# Side-chain changes in a minibinder against a Bacillales glycosyltransferase

## The starting design

The starting design is an 88-residue, largely helical minibinder that does not settle into any reliable position on its target, a Bacillales glycosyltransferase involved in cell wall biosynthesis. All structures and outcomes described here are computed from models of the binding interface, and none is measured.

Target sequence, which may represent a single domain: MNNILLLTDKLITGGAEMYFCKLENHLKGENMTFYSAAATGELYHQIHNKHHFIPLSLKNHPANLYTLSKQVMKLDIDVIHANSFRMLLYSIAIKKITKKRMKLIYTKHNVTILEKKFPALFKKVLNQHVNQIIAVSNFEKDSLLQLGIRKDLIRTIYNGVDVKHFSFQQTQPKETLNIGILARLSKEKNHELFLKIANELKYVRNVMFYIAGDGPERDFIEKMIHDFKLNHKVKLLGNTSNPYEFICSMDLLLLTSLREVFPMVVIEAMASGTPIISVDVGGIKEAIIDDETGILVSHHSEKEFAKKIQLLHDNQNLRKCLGKAAREKVEKSFSLSNMIHSTLETYQY

Starting binder sequence: SLEENKELLKQLEDFFKEWENMDEPEQAFLFAENKDYDDDDEEDKEEKIEKAKDYDDVQLMNFFLAFFRTIFKEALEEYKEELKEEKK

Co-folded model of the target and the binder:
């Protein structure tokens, strides 16, 4: 019998926390029992099995270690799956306190400050104490390998998209080509480039640009729209409550980011069948196969993007082929079912 | 290897020295995860430090110091043993 504890810091809204809730909601297996532990927060309502939820204190770390050590022994926990580096340190401490034989699994969502400042310490913790590291992309796996983390500890498991929610919709021909970006309005998403692309194409008839999201760059974006005289060409929509609806209303999506690890918006657009033109940074080439499942641009160049937009504007059949191939790749490689299946395999002895 | 253990020990010394000069929010931030590579987490460093203040107290500081000493106890002893063999 395998008893699995999913462990994260706090149930606040964020990518790592939504990953945690996704696992809690969908993990099930023959002869497996799942428990979850976190400090409560706004995502607590997404926890399905509240009977197996262990509430933690936000600040009282000794009490948390005491509570978790008691529950690990009481529930006969075989596996702790830590969703952050801090919770990995908890898991190592619990293993030492209880002396219980347990498999420690760590999903690495983000770059830690510790690995940047003290890489030998970070390396030692992972190589010595962790049984399996889940990297959310091969880009992240390669970063861990460069730090000297043992290859046999690292498995790439992509965050999965719900292909039933992001269902395929083939775009229909329209007089106006709608081009969108769906992202937090932050510097790394590089809305400046999106606006330069729009400026490059501002005299092209039947092309419109849409920005969905909010964030600290809002005022800068509004100023650029005004300075480029793009008020009738670019629409700033604010946050959307329905990302799928926005994605499906666009004929093309752009990703202009300075940095990415594995952006969910790319997988969501591919699942929906909306063609995407993206810079080739980070782990994006793991999802997008250039000229097959999407379009990759080598540089942050508005002229390169504009050229690819014109190509797709002129070729409706190419847009349809890209969307269909992208959907097929997501179903094969980036589905929620694949994520859950692969994660369950890491819990096996 | 001896060279890897020398680097580890040097980083342990630097870690504890820097730790003593950090305030509690900075100490908590050291273990925070930087989400610059995740498009769903775009908080800046100052915002992450501000959030880390929810963890800043004497208990947190003492926990991490003791925890790191415990985790690296074996590495420290191994390095001391290797150093004794080198002097022979």
């Amino acid at each position: 019998m395998n008893n699995i504890l999913l462990l994260t810091d706090k149930l606040i809204t964020g990518g790592a926390e939504m990953y945690f809730c996704k696992l809690e909601n969908h993990l099930k297996g023959e002869n497996m029992t799942f428990y979850s532990a976190a400090a409560t927060g706004e995502l607590y309502h997404q926890i399905h099995n509240k009977h197996h939820f262990i509430p933690l204190s936000l600040k009282n770390h000794p009490a948390n270690l005491y509570t978790l050590s008691k529950q690990v022994m009481k529930l006969d926990i075989d596996v702790i799956h830590a969703n952050s580096f801090r919770m990995l340190l908890y898991s190592i401490a619990i293993k030492k306190i209880t002396k219980k034989r347990m498999k420690l699994i760590y999903t690495k969502h983000n770059v830690t400050i510790l690995e940047k400042k003290f890489p030998a310490l970070f390396k030692k913790v992972l190589n010595q104490h962790v049984n399996q590291i889940i990297a959310v992309s091969n880009f992240e796996k390669d970063s861990l390998l460069q730090l000297g983390i043992r290859k046999d500890l690292i498995r790439t498991i992509y965050n999965g998209v719900d292909v039933k929610h992001f269902s395929f919709q083939q775009t229909q021909p329209k007089e106006t080509l709608n081009i969108g970006i769906l992202a937090r309005l932050s510097k790394e998403k590089n809305h400046e480039l999106f606006l330069k692309i729009a400026n490059e194409l501002k005299y092209v008839r039947n092309v419109m640009f849409y920005i969905a999201g909010d964030g600290p760059e809002r005022d800068f974006i509004e100023k650029m729209i005004h300075d480029f005289k793009l008020n009738h060409k670019v629409k700033l929509l604010g946050n959307t409550s329905n990302p799928y609806e926005f994605i499906c209303s666009m004929d093309l999506l752009l990703l202009t980011s300075l940095r990415e690890v594995f952006p969910m918006v790319v997988i969501e657009a591919m699942a929906s069948g909306t063609p995407i033109i993206s810079v080739d940074v980070g782990g994006i080439k793991e999802a997008i196969i250039d000229d097959e499942t999407g379009i990759l641009v080598s540089h942050h160049s508005e002229k390169e993007f504009a050229k690819k937009i014109q190509l797709l504007h002129d070729n409706q059949n190419l847009r349809k082929c890209l969307g269909k191939a992208a959907r097929e790749k997501v179903e094969k490689s980036f589905s929620l079912s694949n994520m859950i299946h692969s994660t369950l395999e890491t819990y096996q002895y | 290897s001896l060279e890897e253990n020398k680097e580890l020990l040097k980083q342990l010394e630097d870690f504890f020295k820097e730790w003593e000069n950090m305030d509690e929010p900075e100490q908590a931030f050291l273990f925070a995860e930087n989400k610059d590579y995740d498009d769903d987490d775009e908080e800046d460093k100052e915002e992450k430090i501000e959030k880390a203040k929810d963890y800043d107290d004497v208990q947190l500081m003492n926990f991490f110091l003791a925890f790191f000493r415990t985790i690296f106890k074996e590495a420290l002893e191994e390095y001391k043993e290797e150093l004794k063999e080198e002097k022979k």

In each round, a script mutates the current lead, meaning the best design so far.

## The binder's helices and connecting loops

Round 1 introduces p.Glu18Met in binder helix 1, where the glutamate has no dependable target partner. The variant's predicted affinity probably falls below that of the starting design. Methionine trades a negative charge for a flexible hydrophobic chain, but the binder's placement stays uncertain, so no contact explains the decline.

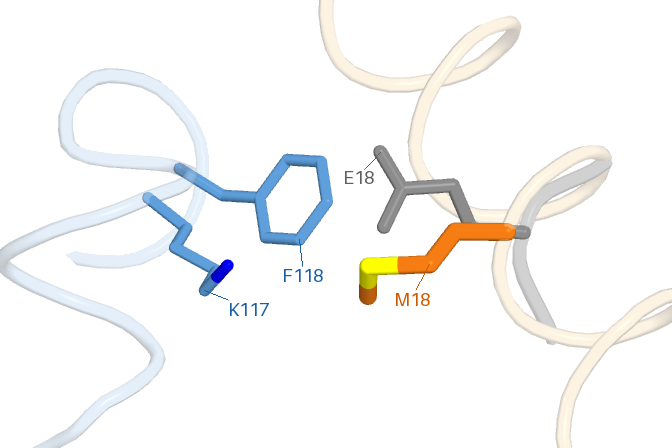
The p.Glu18Met site with target Lys117 and Phe118, showing the old side chain in gray, the new one in orange and target residues in blue. Here and below, any dashes link polar atoms that lie close in one sampled model; the text goes by what most predictions agree on, which may be fewer bonds.

Round 2 combines p.Asp36Trp, in the loop after helix 2, with p.Phe63Lys, in helix 4. Neither original residue has an established contact. Of the lead and this variant, the lead is the better predicted binder. The variant also lacks a reliable position, and the effect of adding an aromatic ring at one site cannot be separated from that of removing one at the other.

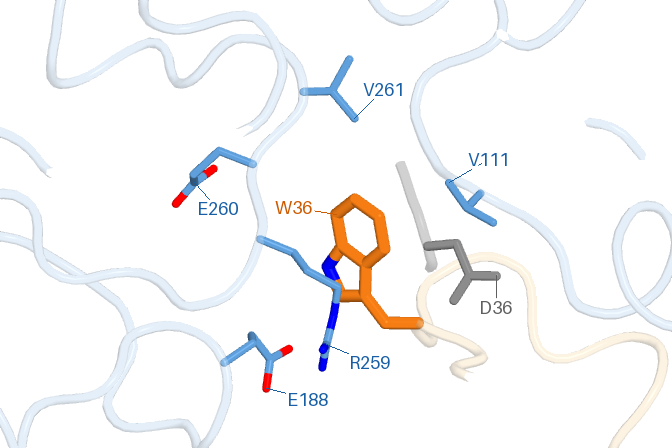
The p.Asp36Trp site with target Val111, Glu188 and Arg259 to Val261, with the old binder overlaid on the new pose.

Round 3 tests p.Leu30Glu in helix 2, at a leucine with no assignable target partner. The mutation hurts predicted binding. Docking remains unresolved, although a carboxylate would generally be costly wherever a leucine needs to be buried.

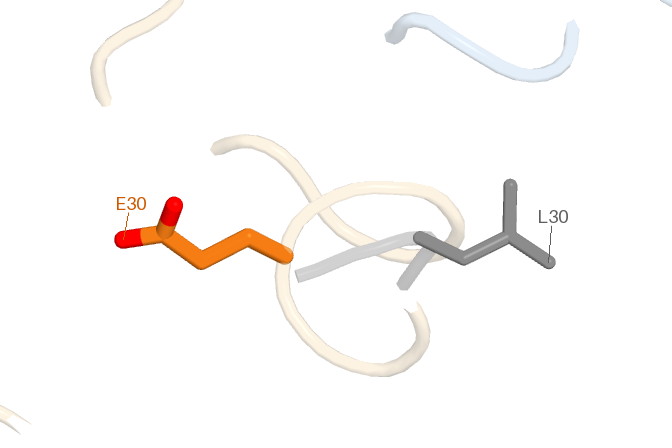
The p.Leu30Glu site, with the old binder overlaid on the new pose and no target residue near enough to draw.

Round 4 makes p.Leu8Tyr in helix 1, where the leucine's contacts are likewise undefined. Modelled binding deteriorates. The larger, more polar tyrosine brings no settled interface, leaving the cause unclear.

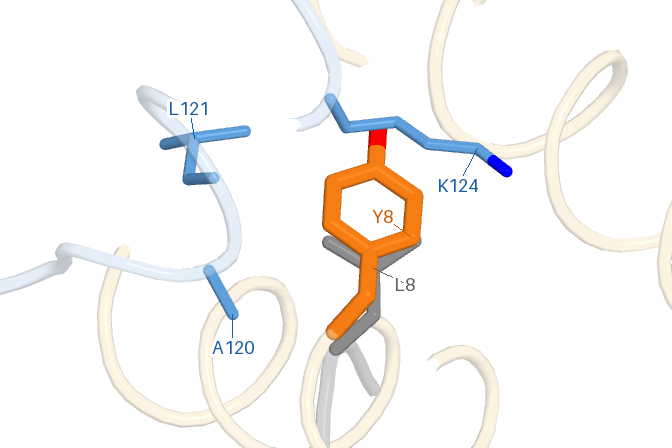
The p.Leu8Tyr site with target Ala120, Leu121 and Lys124.

Round 5 introduces p.Glu33His just after helix 2, replacing a glutamate with no known partner. The target is expected to be bound less well than by the current lead. Histidine removes a charge and changes the hydrogen-bonding geometry, but the model is too uncertain to show whether either matters.

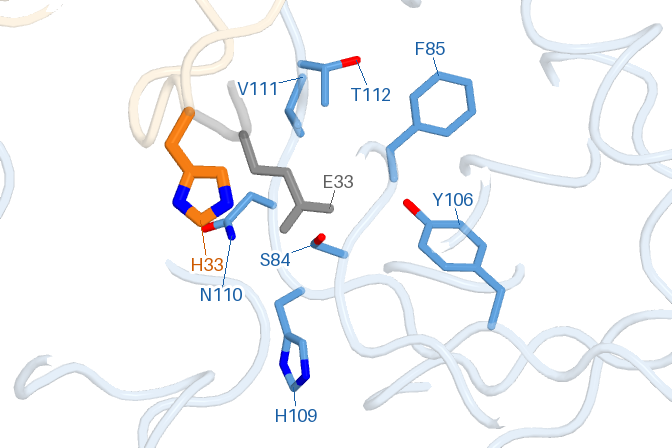
The p.Glu33His site with target Ser84, Phe85, Tyr106 and His109 to Thr112.

Round 6 pairs p.Met22Phe with p.Ala32Asp, in the loops on either side of helix 2. Neither starting residue can be placed against the target. Predicted affinity probably drops below the lead's. No trustworthy contacts emerge to implicate either the new ring or the new charge.

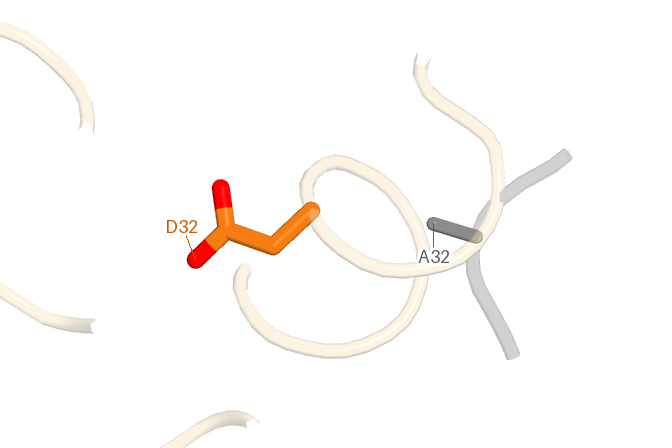
The p.Ala32Asp site, with the old binder overlaid on the new pose and no target residue within drawing range.

Round 7 returns to the unplaced helix 1 glutamate with p.Glu18Asp. The models favor the current lead over the variant as a binder, and the variant's position is again unresolved. Since both removing the charge and shortening the side chain fare worse, glutamate's combination of reach, charge and helix preference may matter here.

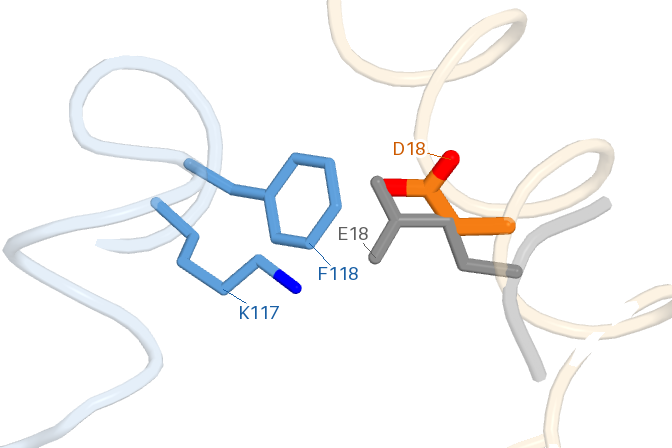
The p.Glu18Asp site with target Lys117 and Phe118.

## Helix 2 and the loop that follows it

Round 8 tests p.Asn34Asp, at a loop asparagine with no defined contact. The mutation helps predicted binding, and the variant becomes the current lead. The binder now adopts a credible position, with Asp34 just grazing target Asn110 and Val111. Such light contact does not explain the gain. Aspartate keeps asparagine's size while adding a charge, and it may favor a loop shape that fits the target.

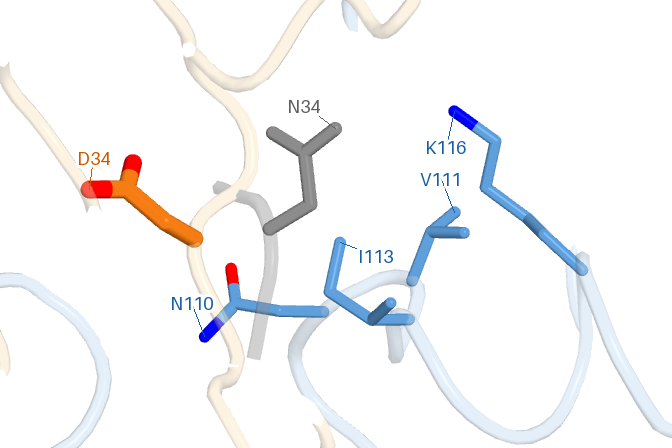
The p.Asn34Asp site with target Asn110, Val111, Ile113 and Lys116.

Round 9 combines p.Ala28Trp and p.Phe29Tyr in helix 2. Binder Ala28 has no persistent target contact, while Phe29 rests against target Ile113. Computed binding deteriorates sharply, and the binder loses its defined position. Tryptophan adds far more bulk than tyrosine's extra hydroxyl does, so crowding at position 28 is plausible, but the round does not isolate it.

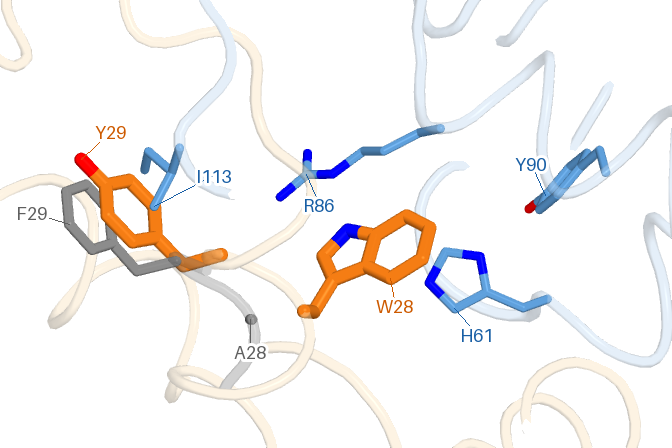
The p.Ala28Trp and p.Phe29Tyr sites with target His61, Arg86, Tyr90 and Ile113.

Round 10 pairs p.Phe15Leu in helix 1 with p.Ala32Tyr in the loop. Binder Phe15 lies against target Phe118, and Ala32 forms a main-chain hydrogen bond with the backbone of target Ile113. The variant is predicted to bind the target far less well than the current lead does. Its placement is no longer reliable. Losing the aromatic pairing with Phe118 could be responsible, though the two mutations are not tested separately.

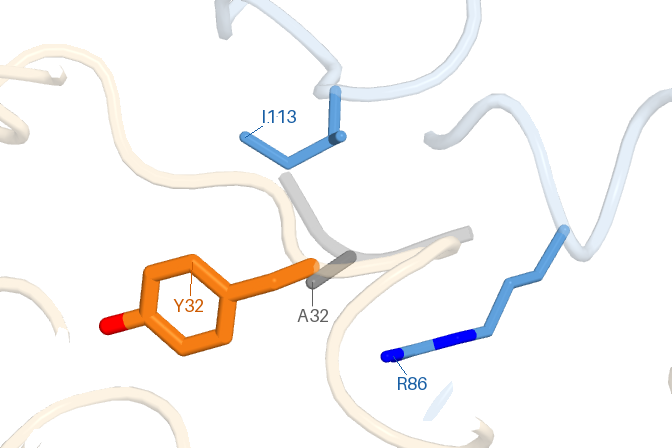
The p.Ala32Tyr site with target Arg86 and Ile113.

## The middle of the binder and helix 4

Round 11 introduces p.Lys35Pro in the loop and p.Ala52Gln in helix 3. Binder Lys35 sits near the similarly charged target Lys189, and Ala52 makes no lasting contact. Predicted affinity probably rises far above the lead's, and both mutations are carried forward.

Pro35 now nestles against target Asn110, while Gln52 hydrogen-bonds to target Arg86. Proline plausibly relieves charge repulsion and stiffens the loop, and glutamine supplies polar reach that alanine lacks. Their individual contributions are unknown. Elsewhere, binder Asp54 meets target Leu58, and binder Phe67 and Phe68 settle onto target Val125. In exchange, Phe67 leaves target Leu89 and binder Ile71 leaves target Leu121.

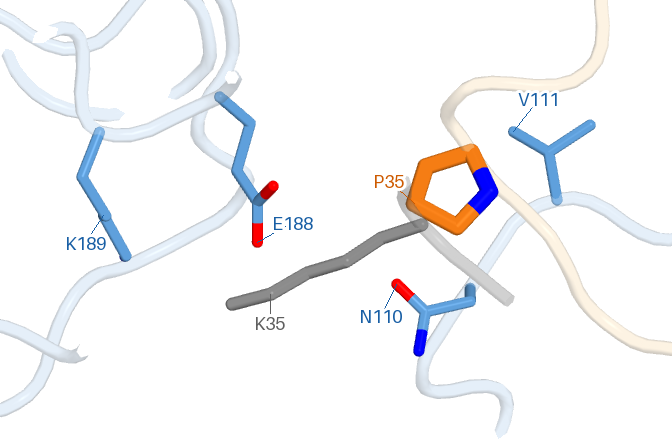
The p.Lys35Pro site with target Asn110, Val111, Glu188 and Lys189.

Round 12 makes p.Phe29Met, replacing the helix 2 ring that contacts target Ile113. Between the two designs, the current lead is expected to bind better. Met29 still touches Ile113, and binder Asp39 gains a salt bridge to target Lys117. However, the hydrogen bond from binder Gln52 to target Arg86 disappears, as does the contact between binder Asp54 and target Leu58. A rigid ring may hold this region in register better than a flexible chain.

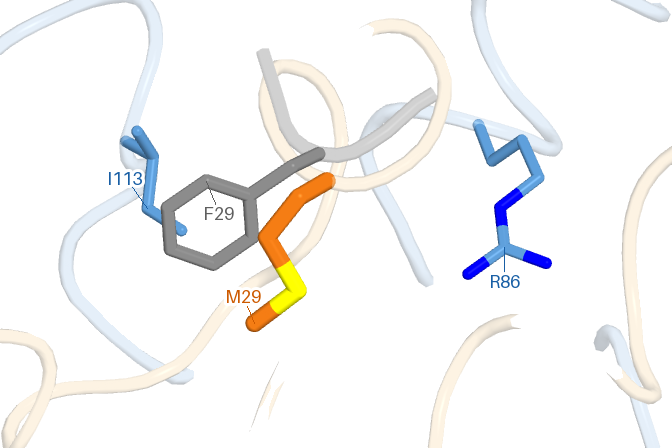
The p.Phe29Met site with target Arg86 and Ile113.

Round 13 combines p.Tyr55Phe, in the loop before helix 4, with p.Glu74Lys, within that helix. Binder Tyr55 hydrogen-bonds to target Asp9 and lies against Asp9, His61 and Arg86. Binder Glu74 hydrogen-bonds to target Gln128. Together, the mutations greatly weaken predicted binding.

Phe55, lacking the hydroxyl, keeps its contact with Arg86 but shifts toward target Lys10 and Leu58. Lys74 finds no stable partner. Binder Phe67 loses target Val125 and His129, and binder Asp54 loses target Leu58. New hydrophobic contacts with target Leu65, Phe118 and Leu121 evidently do not compensate. The lost hydrogen bonds are a likely cause, although neither mutation can be singled out.

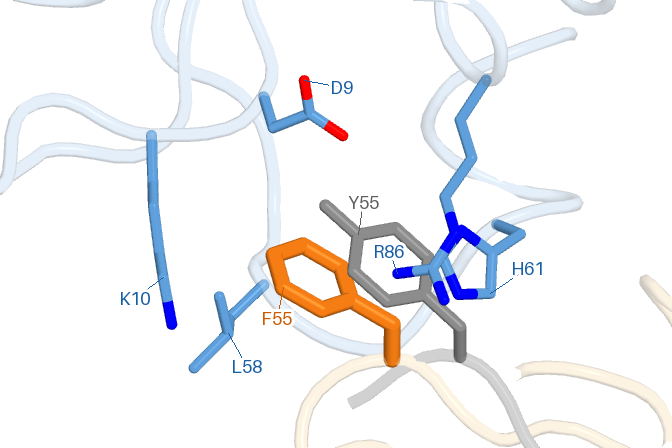
The p.Tyr55Phe site with target Asp9, Lys10, Leu58, His61 and Arg86.

Round 14 pairs p.Phe29Tyr with p.Ala32Tyr. In the current lead, both positions engage target Ile113, Phe29 through its ring and Ala32 through a backbone hydrogen bond. Modelled binding improves, and both mutations are retained.

Tyr29 preserves the ring contact, while Tyr32 keeps the backbone bond and adds side-chain packing on Ile113. Binder Tyr37 gains contacts with target Val111 and Lys116, and binder Asp57 loses target His61. Fuller aromatic cover around Ile113 probably accounts for the gain. Each tyrosine also appears in an earlier, much poorer pair, which casts suspicion on p.Ala28Trp and p.Phe15Leu. That remains an inference, because the lead has changed since those rounds.

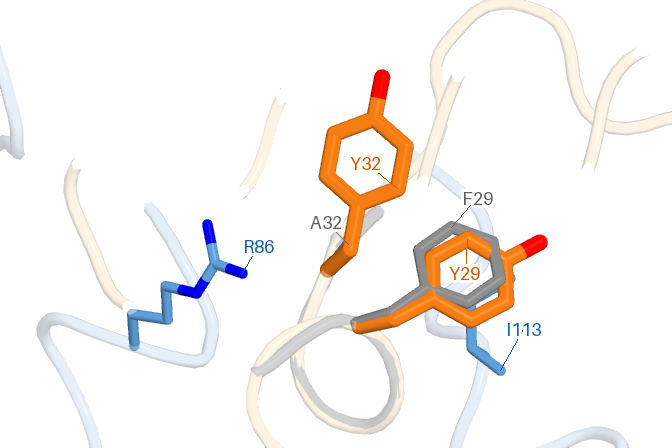
The p.Ala32Tyr and p.Phe29Tyr sites with target Arg86 and Ile113.

## The interface as a whole

The round 14 variant is the best design overall. It carries p.Phe29Tyr, p.Ala32Tyr, p.Asn34Asp, p.Lys35Pro and p.Ala52Gln, has a confidently modelled interface, and is predicted to bind far better than the starting design.

Final binder sequence: SLEENKELLKQLEDFFKEWENMDEPEQAYLFYEDPDYDDDDEEDKEEKIEKQKDYDDVQLMNFFLAFFRTIFKEALEEYKEELKEEKK

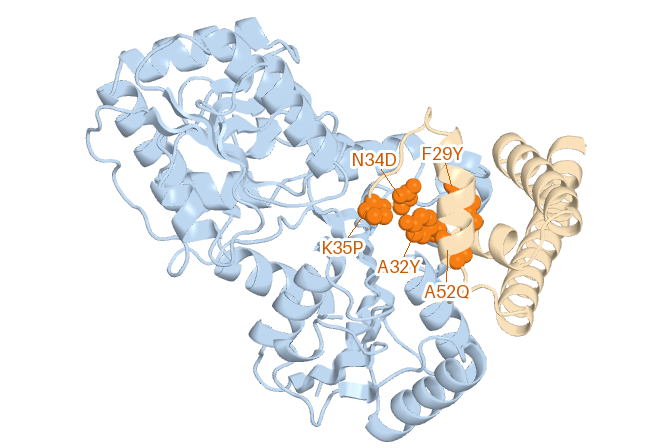
The whole final complex, with the target in pale blue, the binder in pale orange and side chains that differ from the start as orange spheres.

The predictions favor hydrophobic cover for the target surface formed by Phe85, Leu89, Leu114, Phe118, Leu121 and Val125. Binder Leu8, Leu12, Phe15, Leu30, Phe31, Phe64, Phe67 and Phe68 provide it, though most are not individually tested. Target Ile113 appears to suit aromatic neighbors, here binder Tyr29, Tyr32 and Tyr37. Binder positions 30, 32 and 34 also pair their backbones with those of target Leu114, Ile113 and Val111, and the favored loop carries aspartate at 34 and proline at 35.

Around this core, the models favor matched polar groups. Binder Glu33 hydrogen-bonds to target Tyr106 and the Phe85 backbone, while binder Gln52, Tyr55 and Glu74 bond to target Arg86, Asp9 and Gln128, respectively. Acidic binder residues 4, 18, 54 and 78 form salt bridges with target lysines 123, 117, 10 and 124, in that order.

The predictions argue against methionine at binder position 29 and, less directly because the mutations come in pairs, against bulk at 28, a smaller side chain at 15, and loss of the hydroxyl at 55 or the acid at 74. They also suggest avoiding like charges, such as a binder lysine at 35 facing target Lys189. Similar pairings persist, untested in this design, between binder Asp36 and target Glu188 and between binder Lys45 and target Lys117.